# Reshaping a minibinder against a Streptomyces phosphotransferase

A phenylalanine sat next to a tryptophan on a β-strand of the target, an aminoglycoside phosphotransferase family protein from Streptomyces. Around this aromatic pair lay small hydrophobic residues, an arginine and several glutamates. A 66-residue minibinder was varied against this site, each variant being built on the best design so far and compared with it. Every structure and binding outcome described here was computed rather than measured.

Target sequence: MARAGQEDAAAREVRVARWLAGHGIPAVRPLPVDQPVTAGDGRPVTFWEELPEHRQGSLAAVATLVRRLHQLPMPPAELGLRPLDPFVRVEERIDAATTLPAEDRRWLQDHHATVQAAWAELPEGMPHRAIHGDAWPGNLVATARGPLVMDLERFAVGPPEWDLLSVAIRTTTTGVSTEAEYAEYVTVYGWDVREWEGYETIARARELRMLTYAAQHAARDSAWAKEAQHRVDCVRGRRGPRPWRWTGIM

Starting binder: MEIDDEFDPDEVIAISDEFGIYLYIDDDNKLYYISKDGVSFPVYIYDDDDFDDDFEDIIKIFLRLI

A model of the two together, with the target as the first chain:
Amino acid sequence: MARAGQEDAAAREVRVARWLAGHGIPAVRPLPVDQPVTAGDGRPVTFWEELPEHRQGSLAAVATLVRRLHQLPMPPAELGLRPLDPFVRVEERIDAATTLPAEDRRWLQDHHATVQAAWAELPEGMPHRAIHGDAWPGNLVATARGPLVMDLERFAVGPPEWDLLSVAIRTTTTGVSTEAEYAEYVTVYGWDVREWEGYETIARARELRMLTYAAQHAARDSAWAKEAQHRVDCVRGRRGPRPWRWTGIM
Amino acid sequence: MEIDDEFDPDEVIAISDEFGIYLYIDDDNKLYYISKDGVSFPVYIYDDDDFDDDFEDIIKIFLRLI
């Protein structure tokens, strides 16, 4: 029943990888065969070329890749990229987050609705285009042969600001990056997304994604349970102003 | 066989003289590595729980592709 959607997602990732290669963007490469492949039980599977040893990318290198991605032409319709959905699985994950107090879960659903409404009213920004969707140093990595774009599942058509947020939020929310480190990113990309009127709204959307990710894993891991509650407390204003300290990021 | 030390697999599916297969779980998609002769190849499986029968099938498919 869900197989058609999964096959489409698998095929889209392969098409994205090949499109990036065709434009000289260093990215993970599917094996050069017809894909996805259907396993005996009907599950779609994709097979990729060797992944070299890699480390998180420097913020300057990440900015270079993100700028290159944002300069690509509008992807052809055949690529099948969808409009960005910044709230994918947020409601589901909040509902399932039973390690959080019920009152926090109710607050989070109300907050989710508030952020969705604000997103619908985002001010004009850069023209929408192909975006990575999760453009942080763990997905835009350094290898011995140079930078490499990984994790293509979230490619979408959407605001470039969403990719810029992937790095800016490390300074403004999670406390992972210093202002000095972030300044290198801004210099290389050419603009500081924190100056955009819409920044607060997209930051709140990303905070919900990161919070619900932690909550998703909380039942199976007490460290994630503590982190999920901490992130709730931060977002609800119980831990003072940003930045906070978020661990395990994801 | 060479696996990125930063990867902490959720399950070791199989190891033989020729292959190791390692499972990682990420947002309901499963990322595996098929390792052969010191080289690891990412494999994404876009659904879920019934891997035992598919494991042999997936290796068979992989061998036809390389």

In the starting model, the binder's fourth strand paired with the target strand carrying F47 and W48, while the binder's helix lay over F47. All changes below are in the binder.

## 1. L65A

Binder L65, near the end of the helix, rested against target L31, V33 and F47. With L65A, predicted binding diminished. The variant could not be placed reliably on the target. Alanine probably left too little hydrophobic cover on this patch, at least with the rest of the helix as it then stood.

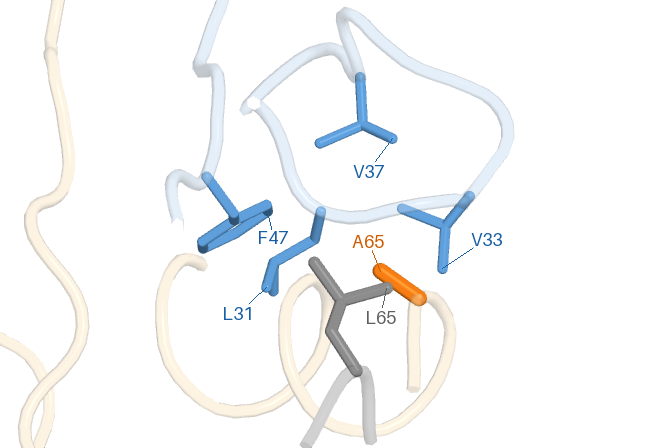
L65A is shown with target L31, V33, V37 and F47, with the old side chain gray, the new one orange and target residues blue. Each close-up shows one of several predicted models, with close polar atoms joined by dashes; the text counts only contacts that most of the models share.

## 2. F41M, P42E and D50N

On the binder's fourth strand, F41 touched target E49 and E50, while P42 met target W48 and L51 and shared a backbone hydrogen bond with W48. Binder D50, in a loop, grazed target R43. Our model estimated that F41M, P42E and D50N together weakened binding. No dependable binding mode emerged. A new glutamate near the target's acidic loop may have been unfavorable, but the three effects could not be separated.

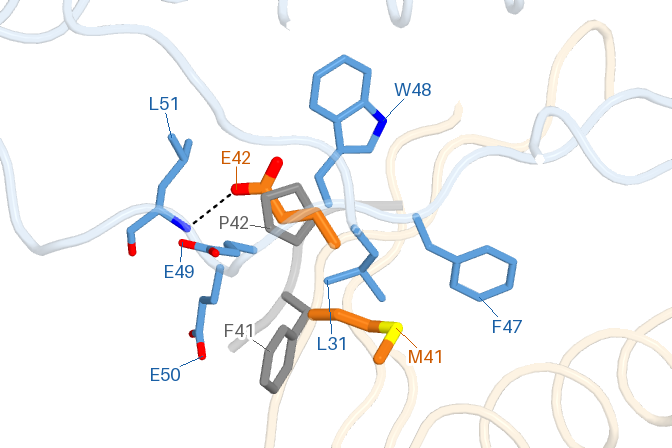
P42E and F41M are shown near target F47, W48, E49, E50 and L51.

## 3. D54I

Binder loop residue D54 only brushed target D41 and R43. The predicted outcome of D54I was essentially no change in affinity. Isoleucine did settle against both residues, but the added contact brought no clear benefit, and the change was not kept.

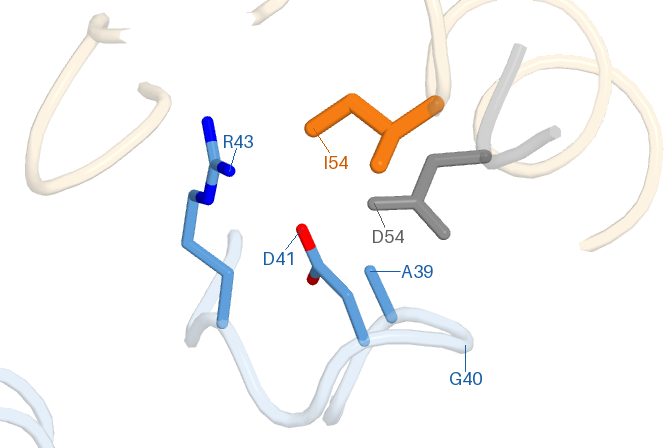
D54I is shown with target A39, G40, D41 and R43.

## 4. D53I

Binder D53, in the same acidic loop, had no lasting contact with the target. With D53I, predicted binding was greatly enhanced, and this became the best design so far.

Isoleucine lay against target R43, whose long side chain offers a nonpolar stretch beneath its charge. Binder D47 gained a salt bridge to target R3, while binder I45 lost contact with target R43 and V45, and binder Y46 with V45. Removing a charge from a crowded run of aspartates may also have helped the loop settle.

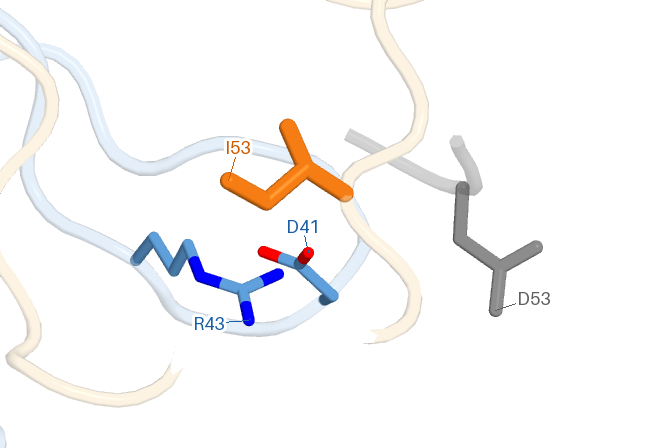
D53I is shown near target D41 and R43, with the old binder superposed on the new pose.

## 5. F41L

Binder strand residue F41 lay against target E49. Our model estimated that F41L diminished binding. Leucine touched target L31 and W48 instead. These partners looked suitable for a hydrophobic residue, but the smaller side chain may have filled the space less well than a flat ring.

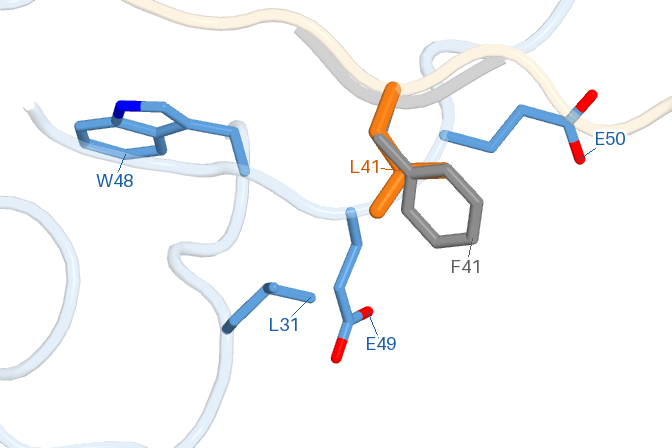
F41L is shown with target L31, W48, E49 and E50.

## 6. P42L, F51M and F62Y

Binder P42 touched target W48, E50 and L51, loop residue F51 had no persistent partner, and helix residue F62 leaned on target F47. For P42L, F51M and F62Y together, the prediction was a loss of affinity.

Binder L42 kept the backbone bond to target W48, and Y62 stayed on target F47. Binder M51 reached target D41 and R43. However, the binder shifted, losing contacts that included its D47 salt bridge to target R3. The rearrangement may have cost more than the new contacts supplied.

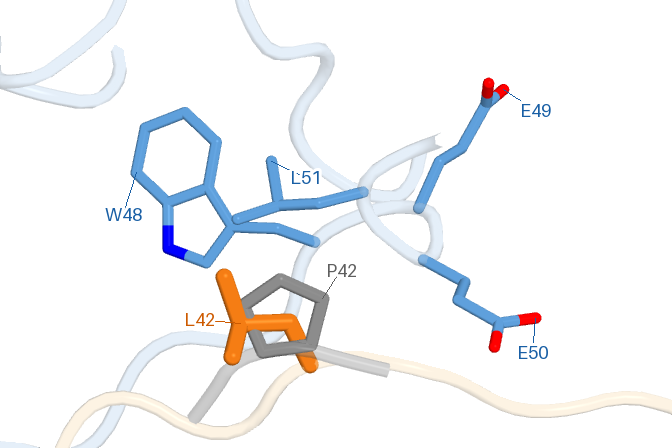
P42L is shown with target W48, E49, E50 and L51.

## 7. V39I

Binder V39, on the fourth strand, touched target E50. With V39I, predicted binding was about preserved. Isoleucine made the same contact, suggesting room for an extra carbon but little reward for it. Valine was retained.

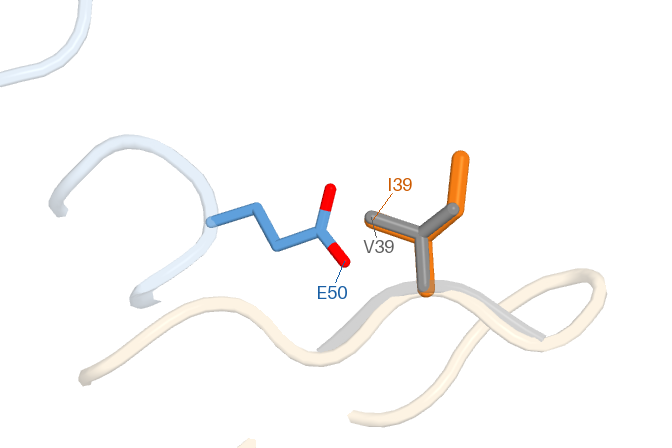
V39I is shown beside target E50.

## 8. Y33F

Binder Y33, on the third strand, made only glancing contact with target L51. Our model estimated that Y33F sharply diminished binding. The variant had no well-defined position on the target. So faint a contact did not explain the result; the lost hydroxyl may have mattered within the binder itself.

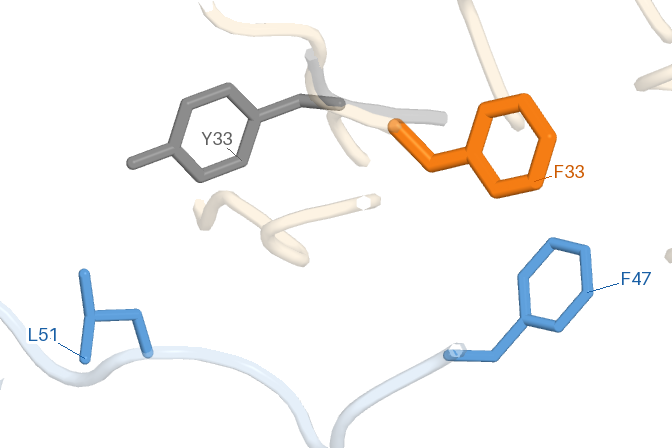
Y33F is shown with target F47 and L51.

## 9. F62R

Binder F62 projected from the helix onto target F47. The predicted outcome of F62R was a large loss of affinity. No convincing complex formed in the model. Arginine probably introduced a charge into a nonpolar junction while removing a ring suited to it.

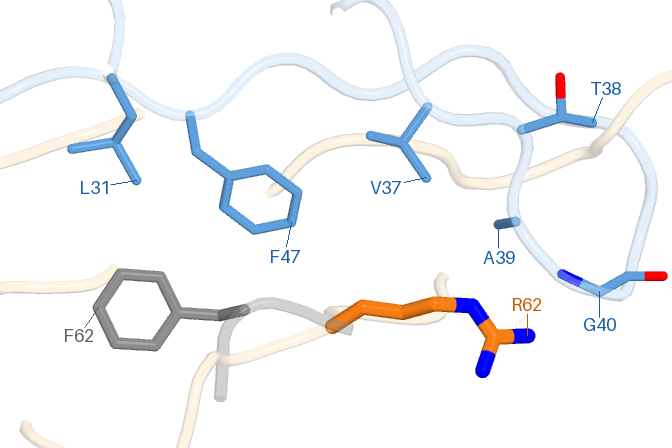
F62R is shown near target L31, V37, A39 and F47, with the variant superposed on the earlier design's pose.

## 10. V39T

Binder V39 sat against target E50. With V39T, predicted binding diminished. Threonine kept that contact, and binder F41 and I45 picked up target L31 and V45 respectively, but the binder's D47 salt bridge to target R3 disappeared. Since isoleucine had been tolerated, the position seemed to prefer a nonpolar side chain, despite its charged neighbor.

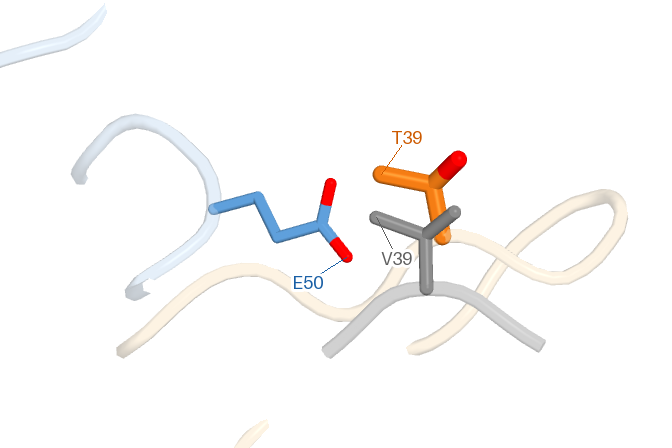
V39T is shown beside target E50.

## 11. M1L, Y46F and I61F

Binder M1 grazed target V176, and helix residue I61 nestled against target V37, A39 and F47. Binder strand residue Y46 touched target Q6, A10, E13, P44 and T46, hydrogen bonding to E13 and, backbone to backbone, to P44. Our model estimated that M1L, Y46F and I61F together greatly weakened binding.

The binder's placement became uncertain. Losing the tyrosine hydroxyl and crowding the helix with a bulky ring were both plausible causes, though neither was tested alone.

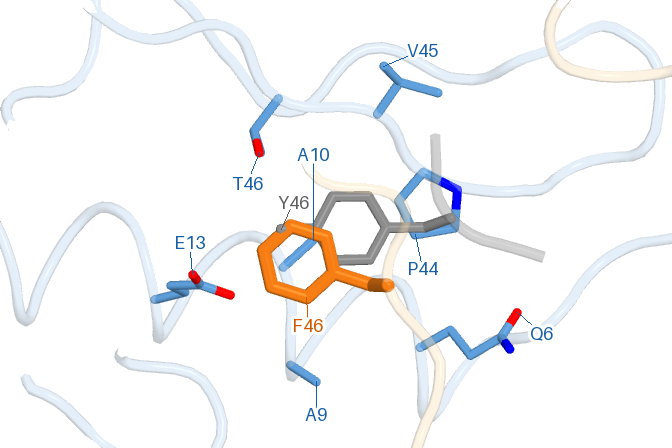
Y46F is shown with target Q6, A10, E13, P44 and T46.

## 12. F62I

Binder F62 met target F47 from the helix. For F62I, the prediction was a large loss of affinity. The model found no reliable arrangement of the two proteins. Hydrophobicity alone was apparently insufficient: a shorter, β-branched side chain may have lacked the reach and flat face of the ring.

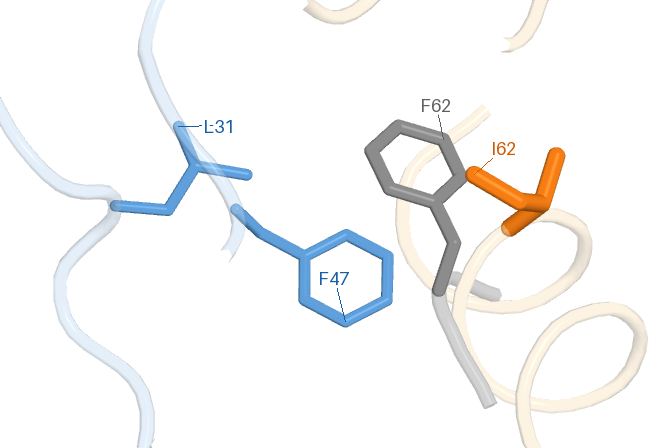
F62I is shown with target L31 and F47.

## 13. P42K

Binder P42 lay against target W48, E50 and L51, with a backbone hydrogen bond to W48. With P42K, predicted binding fell steeply.

The binder moved, and lysine merely skimmed target T46 and W48. Binder V39, F41 and Y46 lost their packing against target E50, E49 and E13 respectively. Compact proline probably fitted beside the target's tryptophan and leucine better than a flexible, charged chain did.

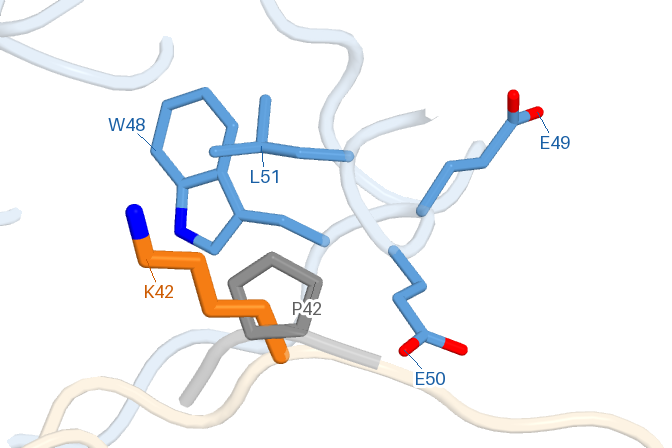
P42K is shown with target W48, E49, E50 and L51.

## 14. D5L

Binder D5, in a loop near the N-terminus, had no regular target partner. Our model estimated that D5L left binding about unchanged. Leucine found no partner either, as expected outside the interface, and the change was dropped.

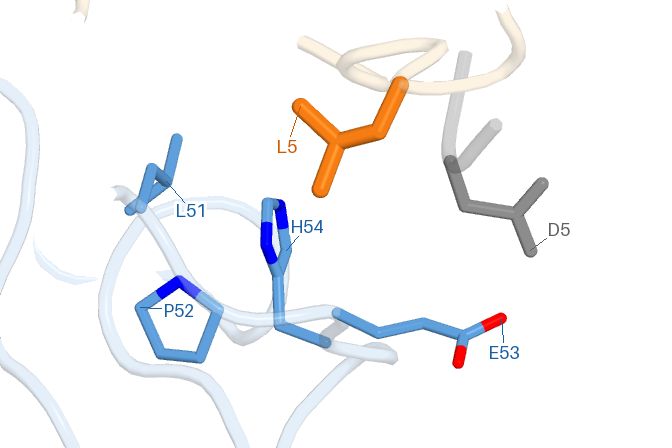
D5L is shown with target L51, P52, E53 and H54, with the old binder superposed on the new pose.

## 15. Y33H, D48E and F62M

Binder Y33 brushed target L51, loop residue D48 had no consistent contact, and F62 rested on target F47. The predicted outcome of Y33H, D48E and F62M together was a large loss of affinity. The variant could not be positioned with confidence. Binder positions 33 and 62 had each been sensitive alone, so either could have been responsible.

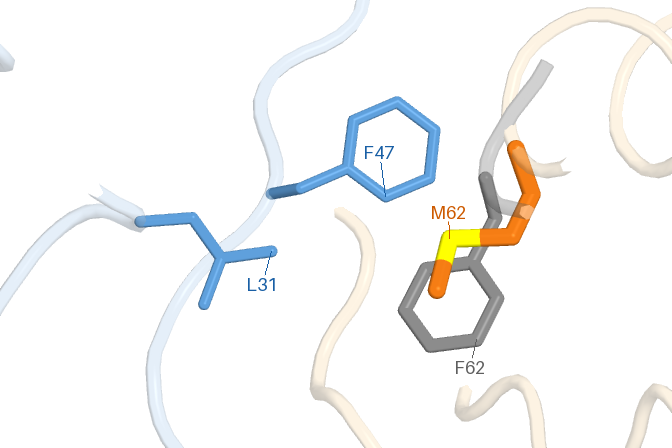
F62M is shown with target L31 and F47.

## 16. Y44K, D50R and I58L

Binder Y44 paired with target T46 through the backbone, loop residue D50 had no stable contact, and helix residue I58 touched target V45 and F47. With Y44K, D50R and I58L, predicted binding was enhanced, making this the best design so far.

Binder K44 kept the strand pairing and formed salt bridges with target E13 and E153. Binder R50 only grazed target R43, and L58 stayed on target F47. Elsewhere, binder S40 gained a backbone hydrogen bond to target E50, F41 moved from target E49 to L31, and I45 replaced I53 against target R43. A positive charge between the glutamates was an attractive explanation, but no variant isolated it.

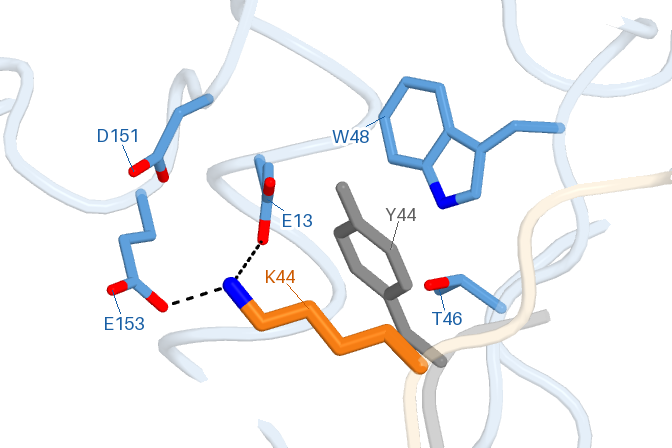
Y44K is shown with target E13, T46, W48, D151 and E153.

## 17. D10R, P42K and I45V

Binder loop residue D10 had no steady partner, P42 touched target W48 and L51, and strand residue I45 touched target R43 and V45. Our model estimated that D10R, P42K and I45V together diminished binding.

Binder R10 formed a salt bridge with target E50. Binder K42 retained its packing and backbone bond with target W48 but lost L51, and the binder's new valine kept only target R43. The thinner hydrophobic contact may have outweighed the added charge pair.

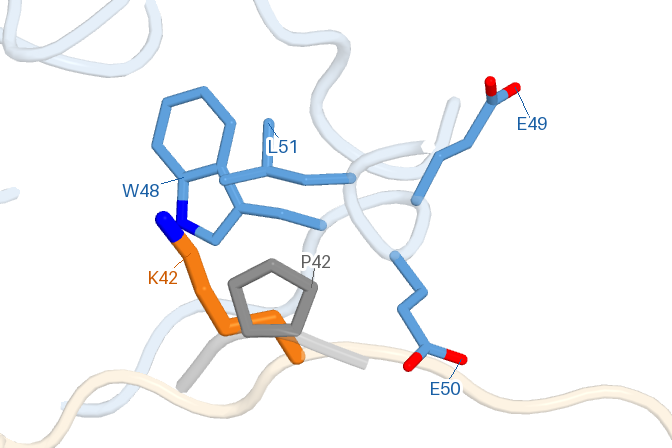
P42K is shown with target W48, E49, E50 and L51.

## 18. D49E, I61L and L65A

Binder loop residue D49 hydrogen bonded to target Q216. On the helix, I61 touched target V37, A39 and F47, while L65 covered target V33, V37 and F47. For D49E, I61L and L65A together, the prediction was a gain of affinity, and all three were kept.

Binder E49 preserved the bond to target Q216, L61 added target T38 to its predecessor's contacts, and A65 touched only target F47. Binder S40 lost its backbone bond to target E50. L65A alone had lowered predicted binding in the starting design. Leucine one helical turn away may have compensated here, or the improved background may simply have tolerated alanine.

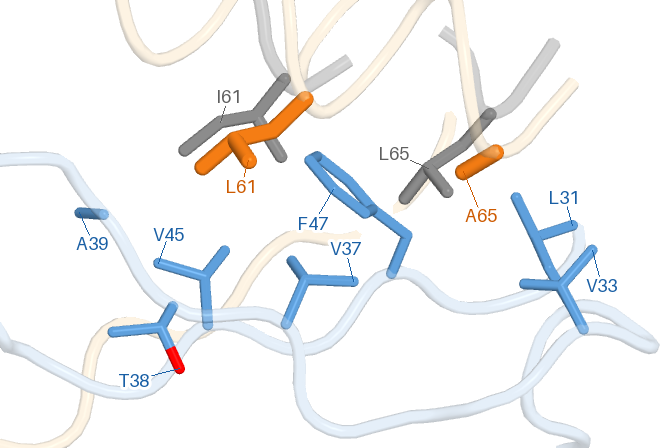
I61L and L65A are shown with target V33, V37, T38, A39 and F47.

## What the predictions favor at this site

Variant 18 was the best design overall, with a confidently modelled interface and far better predicted binding than the start. It carried Y44K, D49E, D50R, D53I, I58L, I61L and L65A.

Final binder: MEIDDEFDPDEVIAISDEFGIYLYIDDDNKLYYISKDGVSFPVKIYDDERFDIDFEDLIKLFLRAI

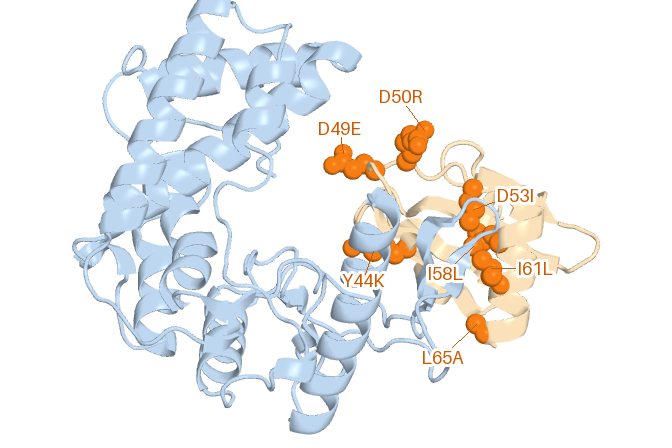
The final complex is shown with the target pale blue, the binder pale orange and side chains that differ from the start as orange spheres.

The predictions favored a paired strand beside a hydrophobic cluster. Binder positions 42, 44 and 46 made backbone hydrogen bonds to target W48, T46 and P44. The preferred side chains were a compact proline at 42, a lysine at 44 facing target E13 and E153, and a tyrosine at 46 hydrogen bonding to target E13 and T46, although the last two were never tested alone.

Target F47 was enclosed by binder I34, V43, L58, L61, F62 and A65. Within that cluster, the models favored phenylalanine at 62, while the size suited to 65 depended on context. In the binder's loop, isoleucine at 53 gave the clearest single predicted gain and ended against target A39, leaving binder D47 and D52 to pair with target R43.

The predictions also favored keeping binder Y33, F41 and a nonpolar residue at 39. They argued against charged side chains at binder positions 42 and 62, against trading the ring at 62 for an aliphatic chain, and against assuming that any added contact would help.